# A nanobody against a PqqD family protein

Our target is a PqqD family protein from Bdellovibrionota, possibly just one domain of it: MNPKIKSNISWQRIEDEVLIMDTAYQKKAHSLNSTASFIWEHCNGTNSIEDIAKLLSDNYETNLAESTEDVKEVINQLKSFDLLESF

Our starting binder is a nanobody of 122 residues: QVQLVESGGGSAQPGGSLRLSCAVSGSLDNLYSVGWFRQAPGKQRELVARIYARNGDTNYADSVKGRFTISRDNGWNTVYLQSNSLKPEDSAVYYCNVVMSIAYGSWKVSYWGQGTQVTVSS

Computed backbone of the complex, before any changes:
Amino acid sequence: MNPKIKSNISWQRIEDEVLIMDTAYQKKAHSLNSTASFIWEHCNGTNSIEDIAKLLSDNYETNLAESTEDVKEVINQLKSFDLLESF
Amino acid sequence: QVQLVESGGGSAQPGGSLRLSCAVSGSLDNLYSVGWFRQAPGKQRELVARIYARNGDTNYADSVKGRFTISRDNGWNTVYLQSNSLKPEDSAVYYCNVVMSIAYGSWKVSYWGQGTQVTVSS
Repeated sequence: MNPKIKSNISWQRIEDEVLIMDTAYQKKAHSLNSTASFIWEHCNGTNSIEDIAKLLSDNYETNLAESTEDVKEVINQLKSFDLLESF
Repeated sequence: QVQLVESGGGSAQPGGSLRLSCAVSGSLDNLYSVGWFRQAPGKQRELVARIYARNGDTNYADSVKGRFTISRDNGWNTVYLQSNSLKPEDSAVYYCNVVMSIAYGSWKVSYWGQGTQVTVSS
């Protein structure tokens, strides 16, 4: 219910974007734009998907419905890359 | 996920040619670009050539223009770098790089191969 990024993932924010080094099985790097970076940084174990969507809609020029879709998509991709703690 | 297998590296004489191959498997639905990078000892990794999936546009480093050609098969399952007129300064480890664009363009994922050594005798 409350997504949390794994604590052992190497990542950093450079300006508007988060860069993630994901080297578990194959050399991968992820580059997230400003809104995906915002979502990433709010996956701290205390925010629900709905909470993150509201925060996104409050801070970007987007409505809650669009924000919810964006958050769900980013969370699904985080799950598929095994970047989230179990929840 | 995407799997990459590079091949075609080796030794060449100045003026010679090598053809590098990158075999790409896995889902390519969100393919953004495929490219070749290289890294010589003590230098930063640099772009050599890239081809974009959307429109087939290519981009080459100035140091290889006219000598190197990037191409691909119809399904993007193999991407090639034809490396002609090789010079000693082309000696490096060459890496295949696949970029996916997902989440409506908000997220780029780069995959890298293990690299293949190209050595051009001096």

The site has two parts. The target presents a strand, around Lys28 to Leu32, and beside it a helical surface carrying Glu73, Val74, Gln77, Leu78 and Phe81. The nanobody runs its CDR3 loop along that strand, with backbone hydrogen bonds from Ser106, Lys108, Ser110 and framework Trp112 to the target's Asn33, Ser31, Ala29 and Lys27, respectively. The binder's Trp107 reaches between strand and helix.

Every structure and binding effect here is computed, and none is measured. Numbering runs sequentially along each chain, with no antibody scheme. Swaps are always in the binder, and residues numbered above 100 are always the binder's too. We compare each variant with the template, meaning the best design so far.

## CDR3 along the strand and helix

We begin with Ser106Asp+Val109Tyr. Ser106 pairs its backbone with the target's Asn33, while Val109 rests on His30 and Phe81. The predicted interface is far worse than the template's. No reliable pose emerges, so we have no new contacts to read. Tyrosine may be too bulky for valine's place, or the aspartate's charge may be unwelcome.

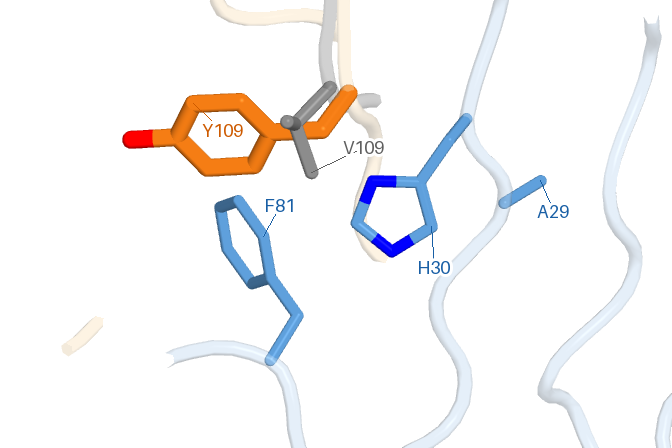
Val109Tyr beside the target's Ala29, His30 and Phe81, with the old side chain gray, the new one orange and target residues blue. Throughout, dashed lines are the polar contacts of just the one model drawn; the discussion ignores those that don't recur across predictions.

Now consider Ile102Val+Ala103Asn. Ile102 lies against the target's Gln77 and Phe81, and Ala103 just grazes Glu73. The predicted direction for binding is downward. The complex is too uncertain to inspect, but valine is a carbon shorter than isoleucine and might cover the helix less well.

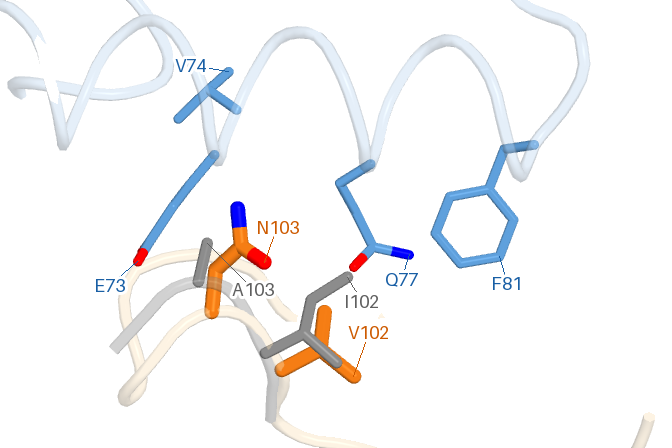
Ile102Val+Ala103Asn with the target's Glu73, Val74, Gln77 and Phe81.

In Ser106Asp+Tyr111Phe, we change the serine paired with the target's Asn33 and the tyrosine that leans on Lys28. The result is a much worse binder in the model, with no trustworthy placement. The tyrosine loses only its hydroxyl, so suspicion falls on the aspartate, though we never see either swap alone.

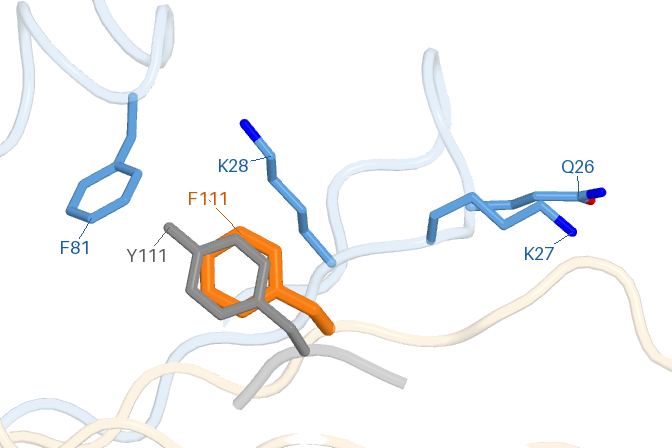
Tyr111Phe near the target's Gln26, Lys27, Lys28 and Phe81.

Ser110Lys+Tyr111Gly alters two neighbors: Ser110, backbone-bonded to the target's Ala29, and Tyr111, against Lys28. Here predicted binding suffers badly, and the nanobody finds no definite position. Glycine removes the ring and loosens the backbone, while lysine brings positive charge near the target's own lysines. Either could disturb the pairing.

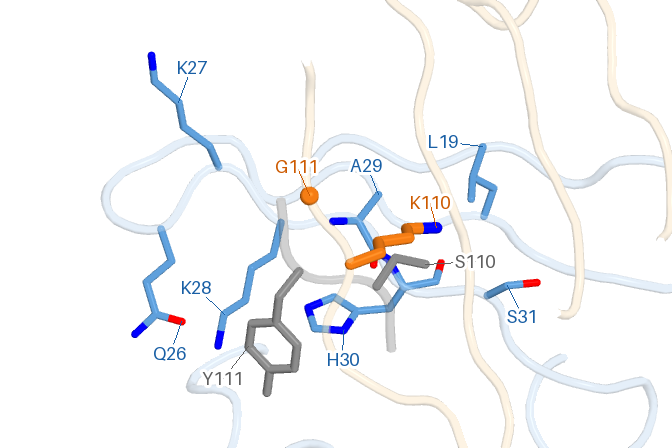
Ser110Lys+Tyr111Gly along the target's Lys27, Lys28, Ala29, His30 and Ser31.

Next comes Ser106Asp+Tyr111Asn, again at the positions touching the target's Asn33 and Lys28. This pair is predicted to hurt binding, and its pose is unresolved. Asp106 has now fared poorly with different partners, which suggests, without proving it, that a short, charged side chain is a poor fit here.

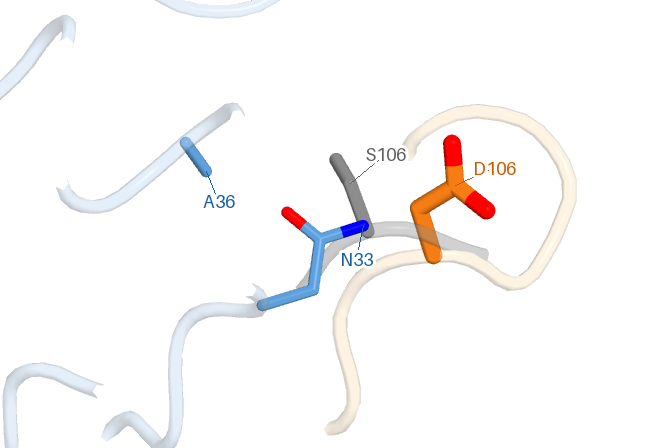
Ser106Asp beside the target's Asn33 and Ala36.

Ile102Val+Tyr111Arg takes one residue from the target's Gln77 and Phe81 and another from Lys28. Its modelled interface falls far short of the template's. Without a dependable structure we can only infer why: arginine may repel Lys28, and valine may offer the helix too little surface.

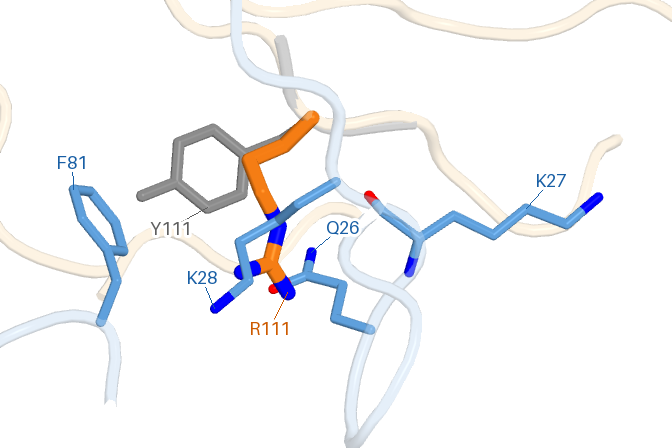
Tyr111Arg, laid onto the earlier design's pose, with the target's Gln26, Lys27, Lys28 and Phe81.

With Ala103Phe+Ser110Trp, aromatic rings replace the alanine that brushes the target's Glu73 and the serine paired with Ala29. Computed binding goes down. We get no clear arrangement of the chains, and although one of these particular rings may be awkward to accommodate, we cannot say which.

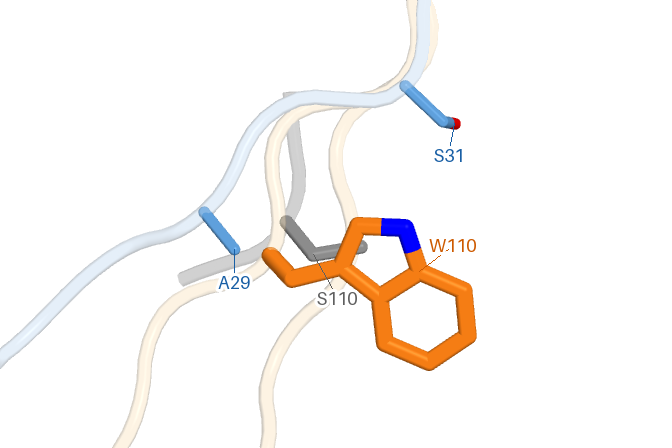
Ser110Trp next to the target's Ala29 and Ser31.

Now take Trp107His+Ser110Gly. Trp107 hydrogen-bonds to the target's His30 and nestles among His30, Leu32, Val74, Gln77, Leu78 and Phe81, while Ser110 pairs with Ala29. We get a far poorer predicted binder, without a settled pose. Histidine is smaller and more polar than tryptophan, so it probably underfills this largely hydrophobic pocket. Glycine may also weaken the strand.

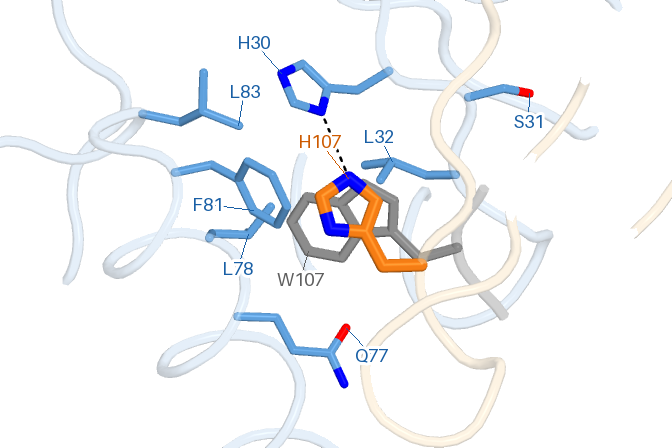
Trp107His among the target's His30, Leu32, Gln77, Leu78, Phe81 and Leu83.

## Around the tryptophan pocket

Ser106Met+Lys108Asn changes the residues on either side of Trp107, whose backbones bond to the target's Asn33 and Ser31. With this pair, predicted binding improves. Both bonds survive, and Met106 now packs against the target's Asn33, Thr35, Asp70 and Val74. Elsewhere, Tyr104 gains a hydrogen bond to Glu69, and Trp107 reaches Leu83. Methionine's long, flexible, uncharged side chain plausibly fills space that serine left empty, although Asn108 may contribute too. We carry both swaps into the template.

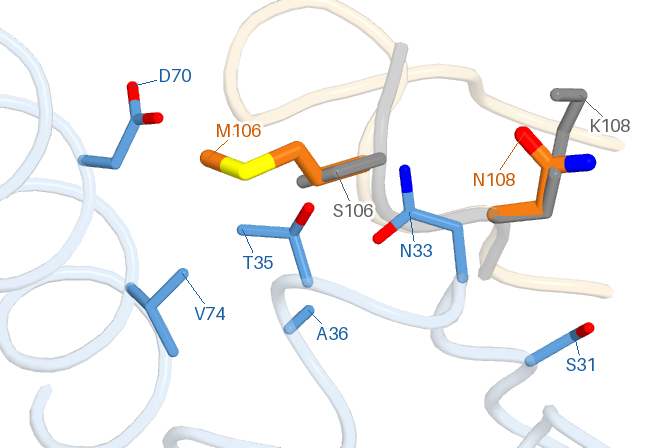
Ser106Met+Lys108Asn with the target's Ser31, Asn33, Thr35, Asp70 and Val74.

On that template we try Ala103Gly+Val109Ala. Ala103 lightly touches the target's Glu73 and Gln77, and Val109 sits against Lys28, His30 and Phe81. The modelling suggests this hurts binding greatly, and it yields no credible complex. Trimming valine could leave a gap between strand and helix, while glycine could make the loop floppier.

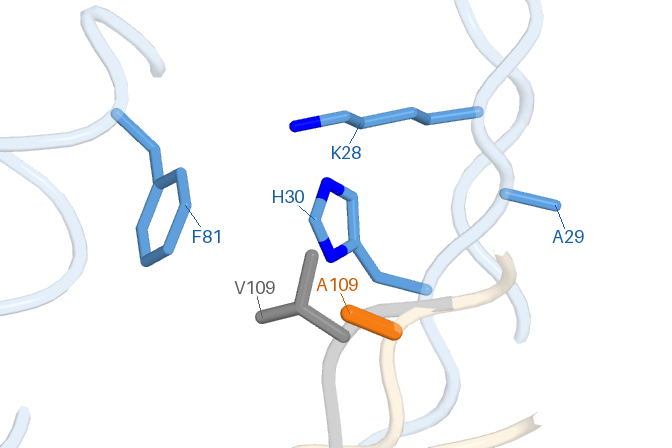
Val109Ala facing the target's Lys28, Ala29, His30 and Phe81.

Ile102Phe+Ser110Phe replaces the isoleucine on the target's Gln77 and Phe81 and the serine paired with Ala29. The computed interface is better than the template's. Phe102 keeps the same partners, and Phe110 holds the backbone bond while adding packing on Ser31. Trp107 now also meets the target's Ile20, though Tyr104 loses its bond to Glu69. The rings probably bury more surface, but the credit belongs to the pair. Since a variant with Trp110 fared worse, bulk alone is no recipe. Both phenylalanines join the template.

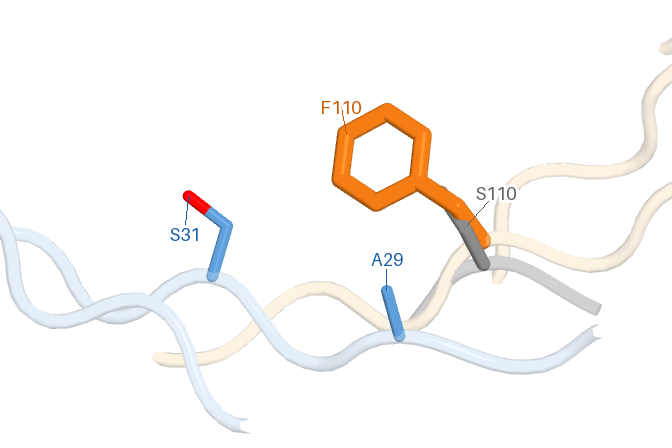
Ser110Phe beside the target's Ala29 and Ser31.

Now for Phe102Val+Trp107Val. Phe102 covers the target's Gln77 and Phe81, and Trp107 occupies the pocket running from Ile20 and His30 across to Leu78 and Leu83. Predicted binding drops sharply. Val102 still touches its partners, but Val107 reaches only Leu32, and the hydrogen bond to His30 is gone. Ala103 picks up Val74, Tyr104 regains Glu69, and Phe110 shifts from Ser31 to Ala29, evidently without compensating. The emptied pocket is the likeliest cause.

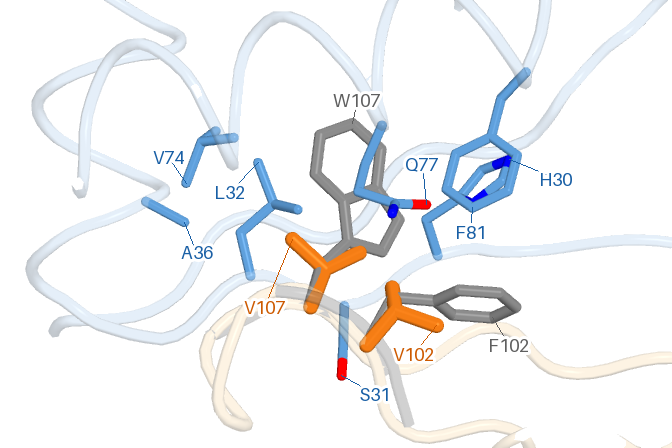
Phe102Val+Trp107Val with the target's His30, Leu32, Val74, Gln77 and Phe81.

Met106Arg+Trp107Met changes that same pocket residue, along with the methionine lying on the target's Asn33, Thr35, Asp70 and Val74. This is expected to be a much weaker binder, and its docking is uncertain. Methionine is hydrophobic but lacks tryptophan's broad ring and its hydrogen-bond donor. Arginine might in principle pair with Asp70, but we see no sign of a rescue.

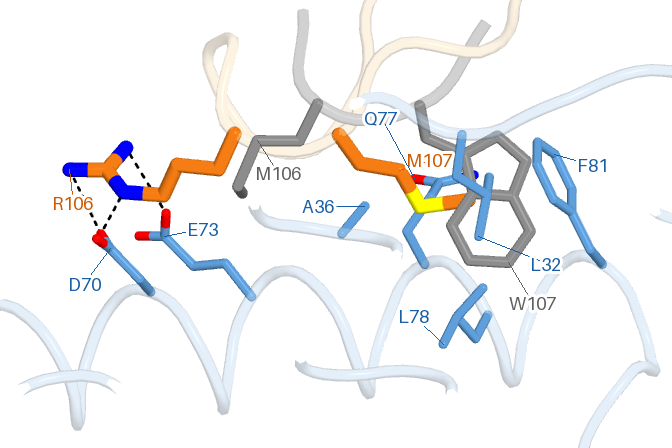
Met106Arg+Trp107Met near the target's Leu32, Asp70, Glu73, Gln77, Leu78 and Phe81.

## CDR1, CDR2 and the flanks of the site

Tyr32Asp+Asn55Asp takes us to the binder's CDR1 and CDR2, where neither original residue has a steady contact with the target. Binding, as modelled, improves. Neither aspartate makes a lasting contact either, so the contacts do not explain this result. An indirect effect on loop shape or charge is conceivable. The template takes on both swaps.

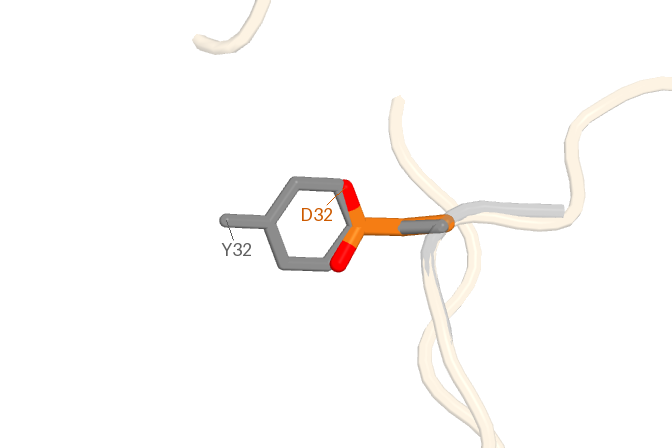
Tyr32Asp in the binder, with no target residue close enough to be drawn.

Back in CDR3, Phe102Lys+Tyr104Asn replaces the rings resting on the target's helix, Phe102 on Gln77 and Phe81, and Tyr104 on Glu73. The prediction is that this does serious harm to binding. Lys102 keeps Gln77 but loses Phe81, Asn104 hardly reaches Glu73, and Phe110 adds a contact with Ala29. These polar replacements seem unable to cover the helix as the rings did.

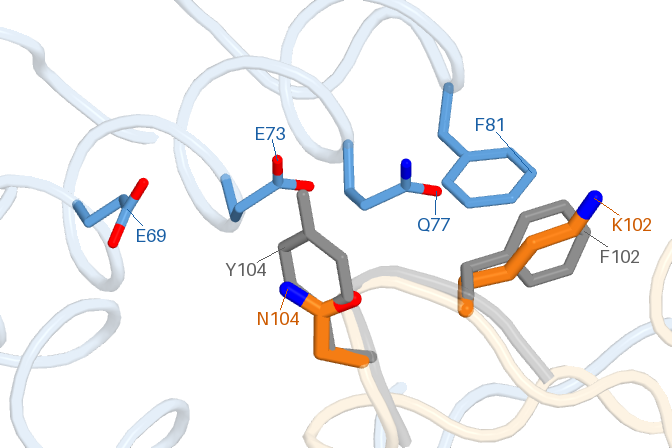
Phe102Lys+Tyr104Asn with the target's Glu69, Glu73, Gln77 and Phe81.

In Tyr104Gly+Met106Leu, we change the tyrosine on the target's Glu73 and the methionine spanning Asn33, Thr35, Asp70 and Val74. The predicted interface is worse than the template's. Gly104 only skims Glu73. Leu106 keeps the backbone bond and most of the packing but misses Val74, perhaps because a branched side chain has less reach. Either loss could account for the decline.

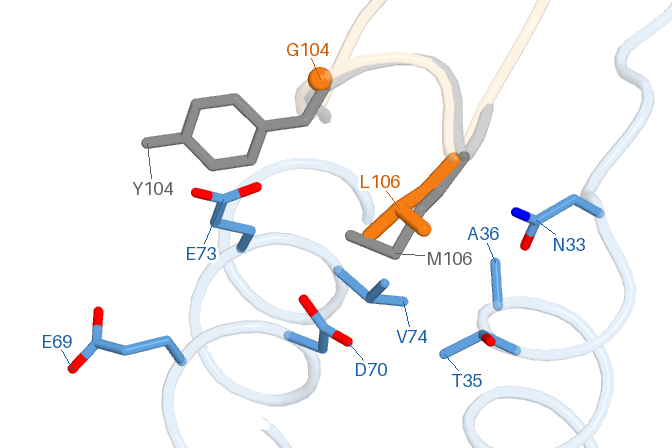
Tyr104Gly+Met106Leu near the target's Asn33, Thr35, Asp70, Glu73 and Val74.

Asn108Arg+Phe110Met concerns the strand. Asn108 pairs with the target's Ser31, and Phe110 pairs with Ala29 while packing on Ser31. Computed binding moves neither clearly up nor down. Both backbone bonds persist, and Met110 packs on Ala29 instead. These positions appear to have some latitude, probably because the main chain does much of the work. We keep the template as it is.

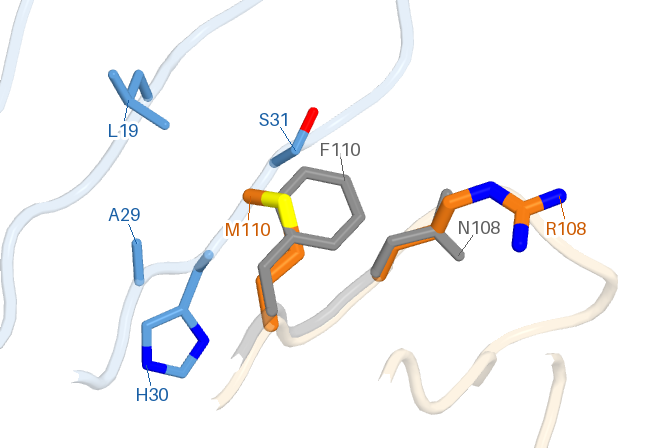
Asn108Arg+Phe110Met along the target's Leu19, Ala29, His30 and Ser31.

Then we have Trp107Thr+Tyr111Asp, replacing the pocket tryptophan, bonded to the target's His30, and the tyrosine against Lys28. It comes out as a far worse predicted binder, with no convincing pose. Aspartate could be attracted to Lys28, but any such benefit is probably outweighed by leaving a small, polar threonine in a large pocket.

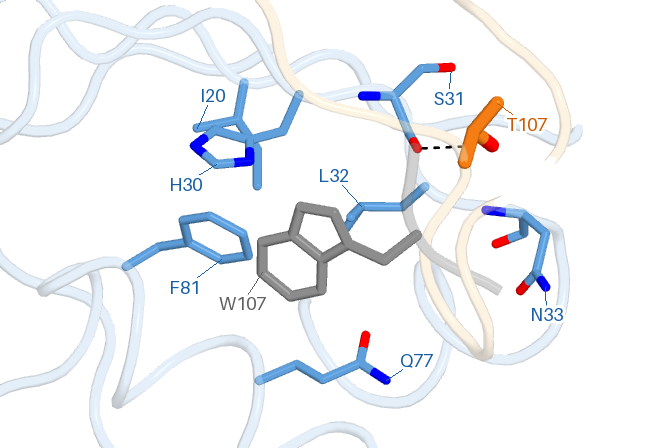
Trp107Thr with the target's Ile20, His30, Leu32, Gln77 and Phe81.

## The whole interface

The best design carries Tyr32Asp+Asn55Asp+Ile102Phe+Ser106Met+Lys108Asn+Ser110Phe. It is predicted to bind far better than the starting nanobody, although confidence in its modelled interface is only moderate. Its framework takes part too, with the binder's Gln1 hydrogen-bonding to the target's Lys28, and Gln114 resting on Lys27.

Here is its sequence: QVQLVESGGGSAQPGGSLRLSCAVSGSLDNLDSVGWFRQAPGKQRELVARIYARDGDTNYADSVKGRFTISRDNGWNTVYLQSNSLKPEDSAVYYCNVVMSFAYGMWNVFYWGQGTQVTVSS

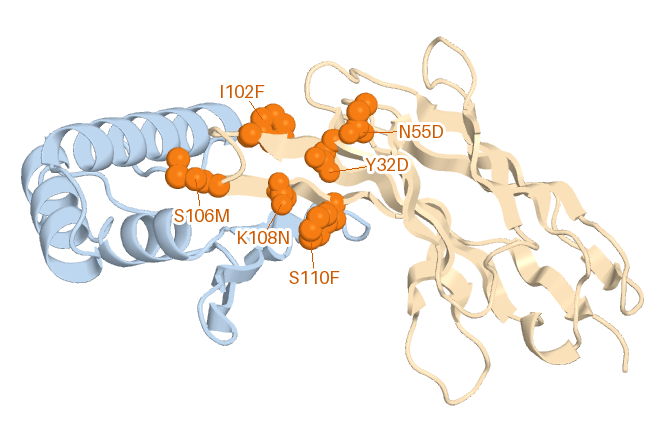
The whole final complex, with the target pale blue, the binder pale orange and side chains that differ from the start shown as orange spheres.

So what does this target want? The predictions favor a CDR3 that pairs with its strand through the backbone at binder positions 106, 108 and 110, continued by framework Trp112. They favor tryptophan at 107, filling the hydrophobic pocket and bonding to the target's His30. Every variant that replaced it fared far worse, always alongside a second swap.

Around that anchor, they favor a long, uncharged methionine at 106 reaching the target's Val74, phenylalanine at 102 against Phe81, and tyrosine at 104 over Glu73. Val109 and Tyr111 look worth keeping. There is more freedom at 108 and 110, where asparagine with phenylalanine and arginine with methionine come out about equal. The aspartates at binder positions 32 and 55 are favored as a pair, for reasons we cannot see.

The predictions argue against charge at 106, valine or lysine at 102, glycine swaps in CDR3 and, above all, anything smaller than tryptophan in the pocket.